The target is a DUF6894 domain-containing protein from Sphingomonadales bacteria. Its site spans helices, strands and loops, where acidic side chains lie among hydrophobic and basic ones.

Target sequence: MPHFHFHVSNGTGETRDEEGVDLPDLDAAHARALSGIRSILREELGRGVLDFGGMIRITDPQGRLVREVPFDSAVEVRRSGRPR

The binder is an antibody Fv, with its heavy chain (HC) and light chain (LC) each numbered sequentially.

Starting sequences: VH: QVQLVQSGAEVKKPGASVKVSCKASGYTSRYYEINWMRQAPGQGLEWMGWIKLKSGDTTYADKFQGRVTFTLDTSISTAYMELSRLRSDDTAVYYCARSYYTYGILDYWGQGTLVTVSS VL: DVVMTQSPLSLPVTLGQPASISCRSSQSLLNKNGQTYLHWYLQKPGQSPQLLIYLVSYRASGVPDRFSGSGSGTDFTLKISRVEAEDVGVYYCMQSIQTPFTFGQGTKLEIK

The predicted pose of the binder on its target:
């Protein structure tokens, strides 16, 4: 199985994924990145913050970029009408 | 599961226009593009251009500039390709396919739409 | 425009034997991000094209491991270690380093 690394960056820094994980394909890697972003956003929301300025960079073992997944691609934000 | 479903075959006369639809289902985001390709009978694939879901910005291959228009109806997850001033050498199967974030990897393709241009 | 040149254009193969398809680009497909934007598609008879290999060497979802891609810069190869009946069709290489995206002429693989 291909090996992918999931490096997280935002406006304040980068967290590197040195170990990586084996996944069957890019669709699986993209889904894992979305899940990771949602986990990060959930934690940030617990502190009253939502910062969409970050991304996960999926790389191969040689550090070559495979895909960038922006944080705001992982969620849909709605602000329309409140229920009565 | 991602699926692209195109509108049915069309028969047109020279000088007419054709509009092909491409409806996406399954996961998508505004970071995808819808690409359009064509394949004349017995020939290879030709990229016509793309439309970005985020901005609606289009890029057309020079050969089609001025005759083709890509549009979106995001409310029904559908992209459109309209080709005007049809000629007999526009007879082809037209395909839509998606790509992610300007990388141009065409990971899912529609089933194709045959457009026949004859007098 | 980037010109993509495939060889051979016709590839008759005995079932169970290996096959190799060459693709050459008129300029480097290497991006400054370190990746090379060369992809392979298979169009089976009567079907739309399907993604086979992306970024030179990564197999698309559901693609068996008898398919492999290699190469760098301007010179690329698709290999099938043991051809099966379901591998019949036309193989296209494609560059996406710059618009317009361009395909090779296609290689028709047939069982002889």
């Amino acid at each position: 199985m291909p090996h992918f690394h999931f490096h997280v960056s935002n406006g304040t820094g980068e967290t590197r994924d040195e170990e990586g994980v084996d996944l069957p394909d890019l669709d699986a890697a993209h889904a894992r990145a979305l899940s990771g972003i949602r986990s990060i956003l959930r934690e940030e929301l617990g502190r009253g913050v939502l910062d969409f300025g970050g991304m996960i960079r999926i790389t191969d073992p040689q550090g070559r970029l495979v895909r960038e997944v922006p944080f705001d691609s992982a969620v849909e934000v709605r602000r329309s009408g409140r229920p009565r | 599961q991602v699926q692209l479903v195109q509108s049915g075959a069309e028969v047109k006369k020279p000088g007419a226009s054709v509009k092909v639809s491409c409806k996406a289902s399954g996961y998508t985001s505004r970071y995808y593009e819808i690409n359009w390709m064509r394949q004349a009978p017995g020939q290879g694939l030709e990229w016509m251009g793309w439309i970005k879901l985020k901005s609606g910005d289009t890029t057309y291959a020079d050969k089609f500039q001025g005759r083709v228009t890509f549009t979106l109806d995001t409310s029904i997850s559908t992209a459109y390709m309209e080709l005007s001033r049809l000629r007999s050498d526009d007879t082809a199967v037209y395909y839509c396919a998606r790509s992610y974030y300007t990388y141009g990897i065409l990971d899912y393709w529609g089933q194709g739409t045959l457009v026949t241009v004859s007098s | 425009d980037v010109v993509m040149t495939q060889s051979p254009l016709s590839l008759p193969v005995t079932l169970g034997q290996p096959a190799s398809i060459s693709c050459r680009s008129s300029q480097s497909l290497l991006n400054k991000n370190g990746q090379t934007y060369l992809h392979w598609y298979l169009q089976k008879p009567g079907q739309s094209p399907q993604l086979l290999i992306y970024l030179v060497s990564y197999r698309a979802s559901g693609v068996p491991d008898r398919f492999s891609g290699s190469g760098s810069g301007t010179d690329f190869t698709l290999k099938i270690s043991r051809v099966e009946a379901e591998d019949v069709g036309v193989y296209y290489c494609m560059q996406s380093i710059q618009t317009p995206f361009t395909f090779g002429q296609g290689t028709k693989l047939e069982i002889k």

All structures, and every gain, loss or lack of effect, come from calculation rather than experiment. Antibody residues carry an HC or LC label, and unlabelled residues belong to the target. Each variant is compared with the parent sequence, the best design up to that point.

The first variant is LC Q35W/Y58N. In the parent sequence, LC Gln35 rests against Arg64 and Leu65 and hydrogen-bonds to the Leu65 backbone, while LC Tyr58 hydrogen-bonds to Asp60. Predicted affinity falls. The variant cannot be placed reliably on the target, so the loss of these bonds is only a plausible explanation.

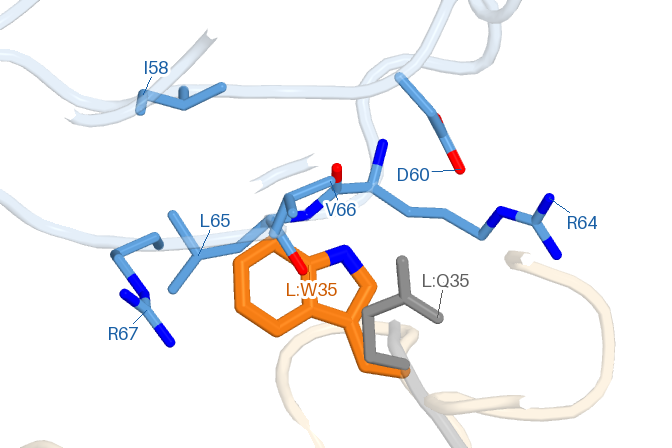
LC Q35W is overlaid on the parent pose near Arg64 and Leu65, with the old side chain gray, the new one orange and target residues blue. Dashes in these pictures mark polar contacts in a single prediction; the text follows the consensus of the predictions, so the two can differ.

HC S55N with LC S61K replaces two serines, the first without a steady target contact and the second hydrogen-bonded to Asp25. The calculation favors the pair, which is carried forward. HC Asn55 also lacks a partner, LC Lys61 lies against Asp25, and HC Tyr101 now meets Pro70. A positive charge probably suits the acidic Asp25 and Asp27, although the substitutions are not tested separately.

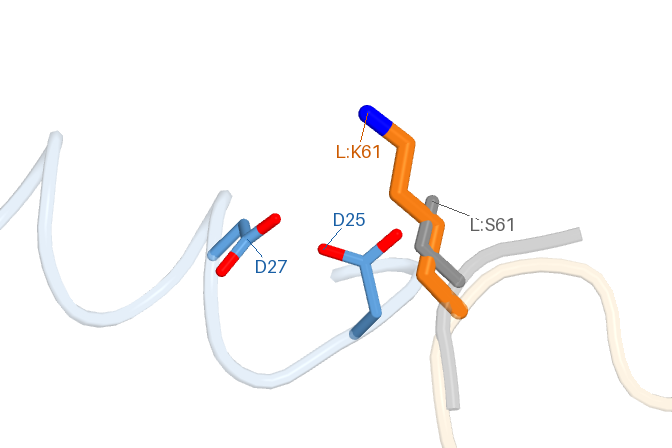
LC S61K is shown with Asp25 and Asp27.

HC T102D/Y103F alters the third heavy-chain loop, where HC Thr102 has no steady contact and HC Tyr103 currently hydrogen-bonds to Glu68. The modelled interface improves, and this becomes the parent sequence. HC Phe103 lies along Leu65, Val66 and Arg67, while HC Asp102 finds no consistent partner. A nonpolar ring may suit this partly hydrophobic stretch, though the added charge could also contribute.

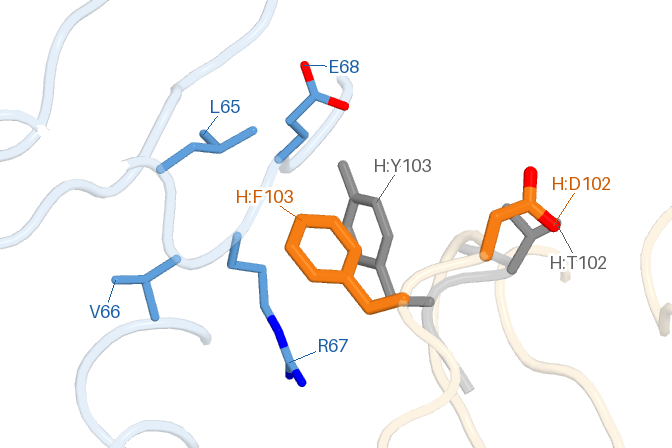
HC T102D/Y103F appears beside Leu65, Val66, Arg67 and Glu68.

In LC Q35R/K61S, the residues replaced are the glutamine bonded to the Leu65 backbone and the lysine, which in this parent touches Asp25 and forms a salt bridge with Asp27. Predicted binding is greatly reduced, and no dependable pose emerges. Likely liabilities are the loss of charge at the acidic patch and a new arginine near Arg64 and Arg67.

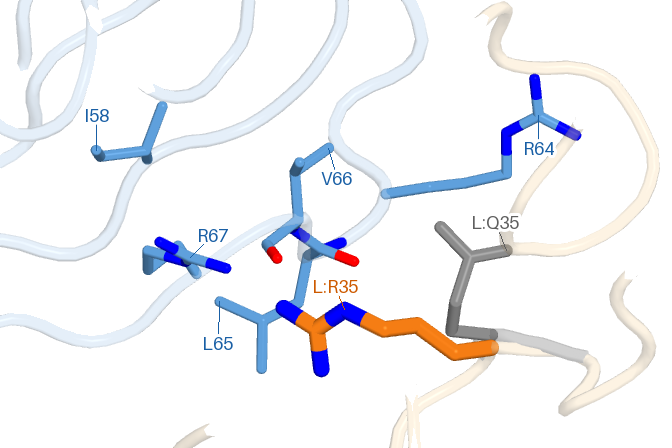
LC Q35R is overlaid on the parent pose near Arg64, Leu65 and Arg67.

LC N33Y/Y58F enlarges an asparagine that grazes Leu65 and removes the tyrosine hydroxyl facing Asp60. The combination is strongly disfavored by the calculation. Its binding geometry is uncertain, so crowding by the new ring cannot be distinguished from loss of the hydrogen bond to Asp60.

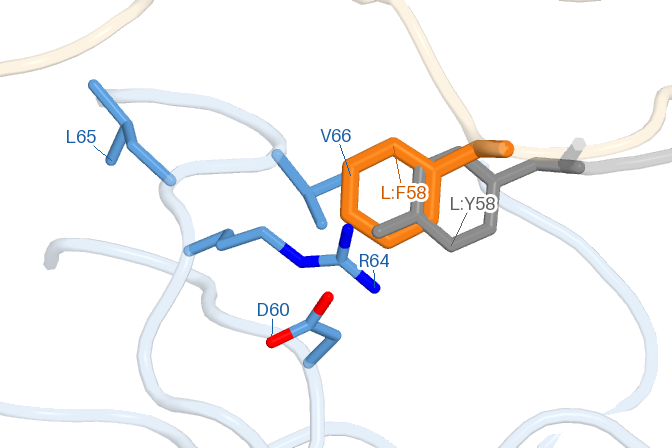
LC Y58F is shown with Asp60, Arg64, Leu65 and Val66.

HC G104R with LC K61R introduces two arginines, replacing a glycine without steady contacts and the lysine at Asp25 and Asp27. Predicted affinity rises sharply, and both substitutions enter the parent sequence. LC Arg61 keeps the lysine's contacts, and HC Arg104 makes no lasting contact with the target. Nearby, however, HC Asp102 gains a salt bridge with Arg67, and HC Tyr101 a hydrogen bond with Glu68. Replacing the flexible glycine may settle the loop in a useful shape, but the share owed to each arginine is unknown.

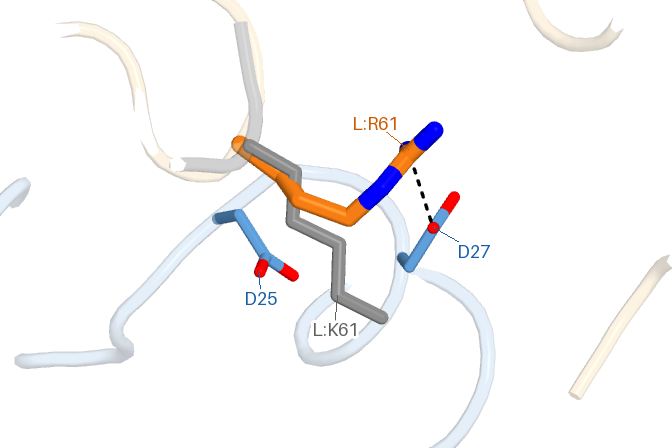
LC K61R appears beside Asp25 and Asp27.

HC Y31E/Y32S removes two adjacent rings. HC Tyr31 covers Pro70, Asp72 and Ser73 and hydrogen-bonds to Asp72, whereas HC Tyr32 only brushes His30. The change is predicted to destabilize the complex severely, and the model settles on no clear arrangement. A glutamate would plausibly sacrifice the ring's packing while repelling Asp72.

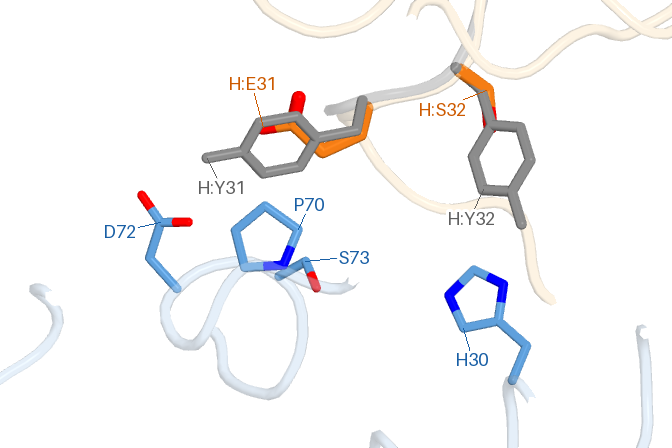
HC Y31E/Y32S is overlaid on the parent pose with His30, Pro70, Asp72 and Ser73.

HC Y27W is next combined with LC L55R. HC Tyr27 sits against Leu34 and bonds to the Ser73 backbone, and LC Leu55 lightly contacts Leu65 and Val66. Predicted affinity falls steeply. No trustworthy pose is available, but tryptophan may not reproduce the tyrosine's bond, and arginine may fit poorly beside nonpolar side chains.

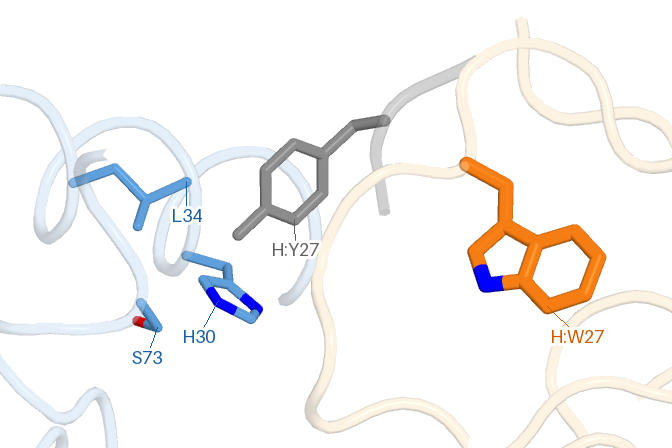
HC Y27W is overlaid on the parent pose near His30, Leu34 and Ser73.

HC F103W with LC Y58E changes the phenylalanine on Leu65 and Val66 and the tyrosine that bonds to Asp60 and touches Val66. The modelled interface deteriorates markedly. HC Trp103 retains Leu65 and bonds to the Val66 backbone, but HC Tyr101 and HC Asp102 lose contacts along Arg67 and Glu68. LC Glu58 lies close to the likewise negative Asp60. Both repulsion and displacement of the loop by the larger ring may contribute.

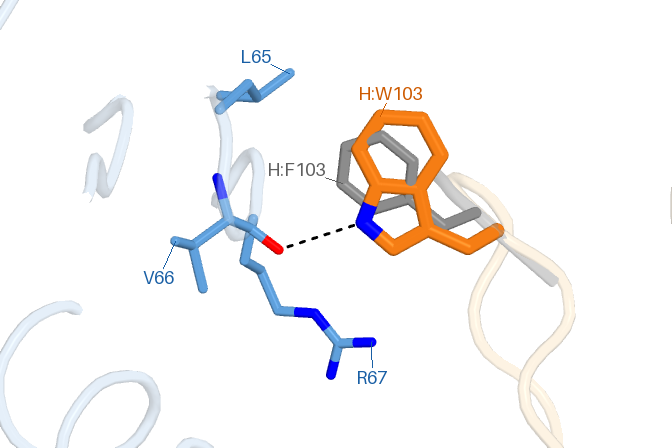
HC F103W is shown with Leu65, Val66 and Arg67.

HC Y108P with LC R61K alters two partners of Asp27, which hold it by a hydrogen bond and a salt bridge respectively. Predicted binding is reduced. HC Pro108 has no steady contact, and LC Lys61 touches Asp25 without bridging to Asp27. Since lysine forms that bridge in an earlier parent, the proline may be disturbing the local geometry.

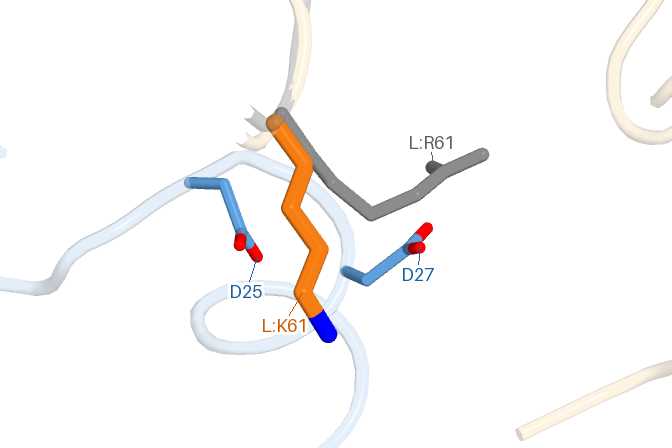
LC R61K is drawn with Asp25 and Asp27.

HC Y27D with LC Q35D puts aspartate in place of two residues bonded to the target backbone, at Ser73 and Leu65 respectively. The calculation strongly disfavors this variant and leaves its placement unresolved. Aspartate is probably too short to preserve either bond, and it offers Leu34 no ring to lie against.

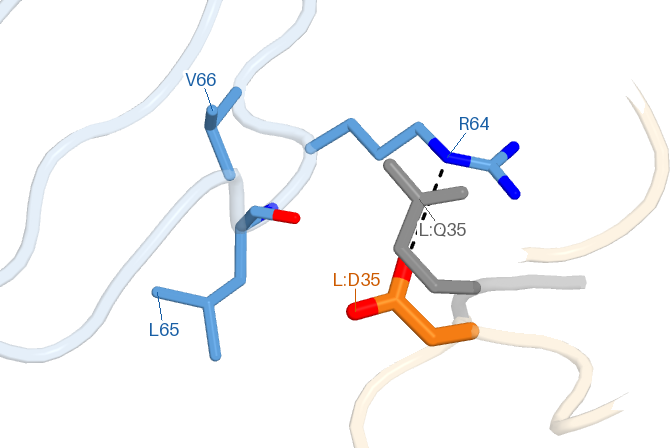
LC Q35D appears beside Arg64, Leu65 and Val66.

HC Y32Q/Y108K exchanges the tyrosine that skims His30 and the one bonded to Asp27. The pair is predicted to destabilize the complex. HC Gln32 has no steady partner, and HC Lys108 scarcely reaches Asp27. An opposite charge apparently cannot be counted on to replace a well-placed hydrogen bond, although either substitution could carry the cost.

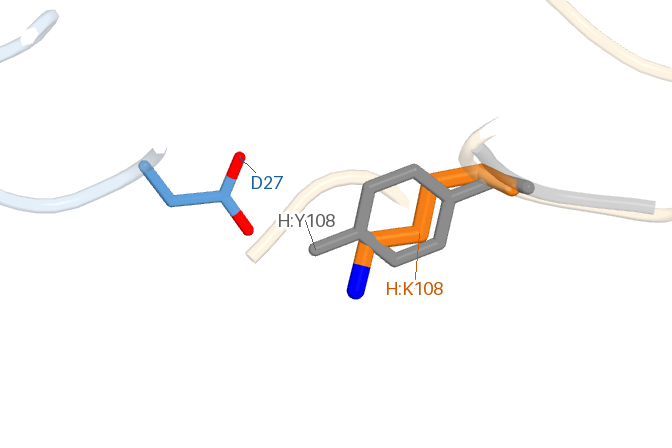
HC Y108K is shown with Asp27.

HC Y32H with LC Y54F revisits the light contact with His30 and changes a framework tyrosine resting on Leu26. Predicted binding is essentially unchanged, and the parent sequence is kept. HC His32 makes no steady contact, LC Phe54 still meets Leu26, and HC Arg30 gains a bond to the Asp72 backbone. The ring alone seems sufficient at LC position 54.

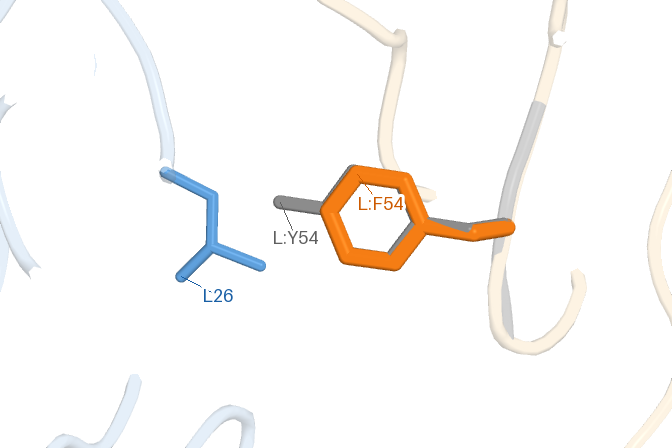
LC Y54F appears beside Leu26.

HC Y32F/Y100F removes two hydroxyls. HC Tyr32 brushes His30, while HC Tyr100 contacts His30 and Arg67 and bonds to the Glu68 backbone. Predicted affinity stays about level, so the parent sequence again stands. Both rings keep their contacts, although HC Phe100 lacks the bond. HC Tyr101 shifts its own bond to the Glu68 backbone and LC Leu55 settles against Val66, which may compensate.

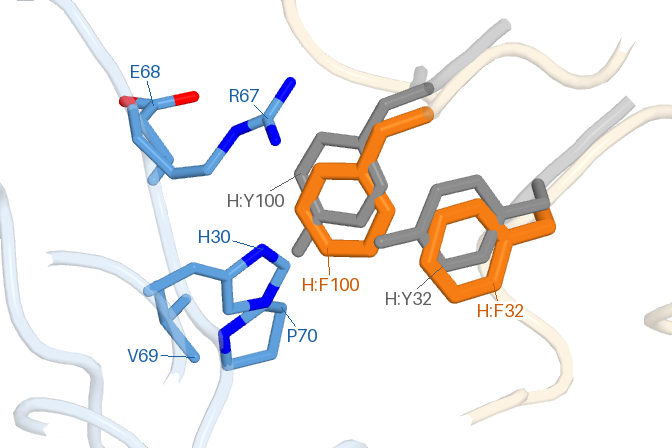
HC Y32F/Y100F is shown with His30, Arg67 and Glu68.

HC F103D with LC Y58F replaces the ring on Leu65 and Val66 and removes the hydroxyl bonded to Asp60. The modelled interface deteriorates. LC Phe58 lies against Asp60, Arg64 and Val66 without that bond. HC Asp103 forms a salt bridge with Arg67, but HC Asp102 loses its own and sits near the negative Glu68. The adjacent aspartates appear to compete for one arginine, leaving little return for the lost hydrophobic contact.

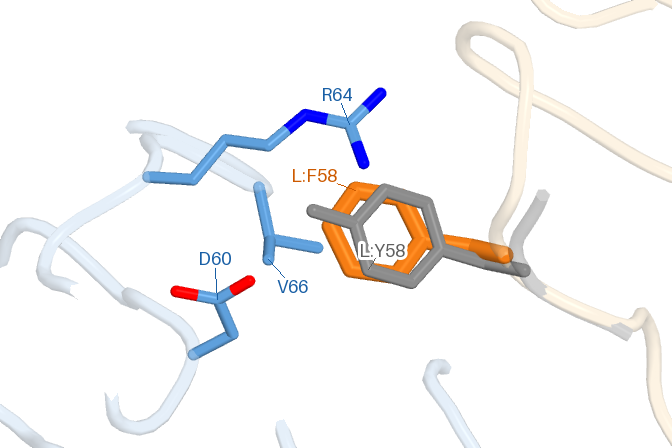
LC Y58F is drawn with Asp60, Arg64 and Val66.

HC F103D is also paired with LC R61S, removing the same ring along with the arginine at Asp25 and Asp27. Here predicted binding is greatly reduced. HC Asp103 again takes Arg67 from HC Asp102, and LC Ser61 hydrogen-bonds to Asp25 but offers Asp27 no salt bridge. The larger loss suggests that, in this background, the charge at LC position 61 matters more than the hydroxyl of LC Tyr58.

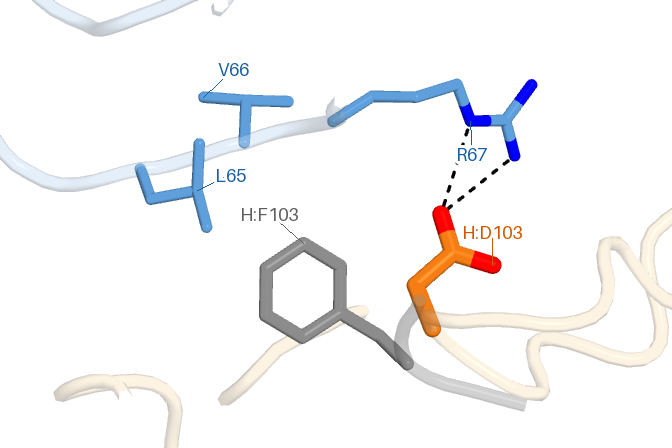
HC F103D appears beside Leu65, Val66 and Arg67.

The best design overall carries HC S55N/T102D/Y103F/G104R and LC S61R. Its interface is modelled with confidence, and its predicted binding is much improved over the start.

Final sequences: VH: QVQLVQSGAEVKKPGASVKVSCKASGYTSRYYEINWMRQAPGQGLEWMGWIKLKNGDTTYADKFQGRVTFTLDTSISTAYMELSRLRSDDTAVYYCARSYYDFRILDYWGQGTLVTVSS VL: DVVMTQSPLSLPVTLGQPASISCRSSQSLLNKNGQTYLHWYLQKPGQSPQLLIYLVSYRARGVPDRFSGSGSGTDFTLKISRVEAEDVGVYYCMQSIQTPFTFGQGTKLEIK

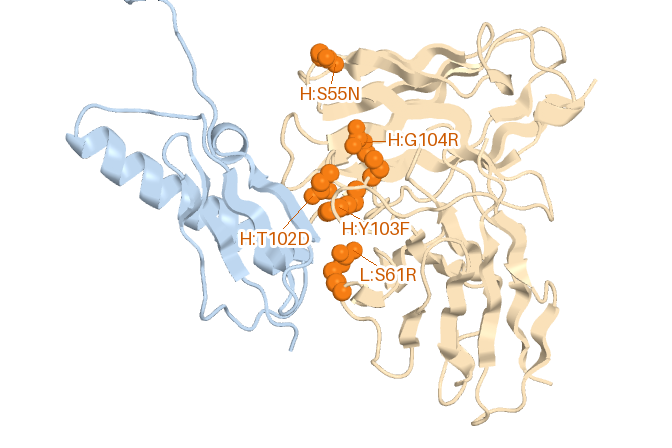
The whole final complex shows the target in pale blue, the binder in pale orange and the side chains that differ from the start as orange spheres.

Against this target, the predictions favor a positive residue at LC position 61, arginine in the best design, facing Asp25 and Asp27, with HC Tyr108 also bonded to Asp27. Along Leu65 to Pro70 they favor HC Phe103 on the hydrophobic side chains, a single aspartate at HC position 102 for Arg67, and aromatic rings at HC positions 100 and 101. HC Arg104 may support this loop indirectly.

HC Tyr27, HC Tyr31, LC Gln35 and LC Tyr58 supply the surrounding hydrogen bonds and seem best retained, though the evidence comes from paired substitutions. HC position 32 tolerates other rings, and the hydroxyls of HC Tyr100 and LC Tyr54 appear dispensable. The predictions argue against placing acids beside Asp60 or Asp72, enlarging residues that already fit, and trading a packed ring for a charge whose partner is already engaged.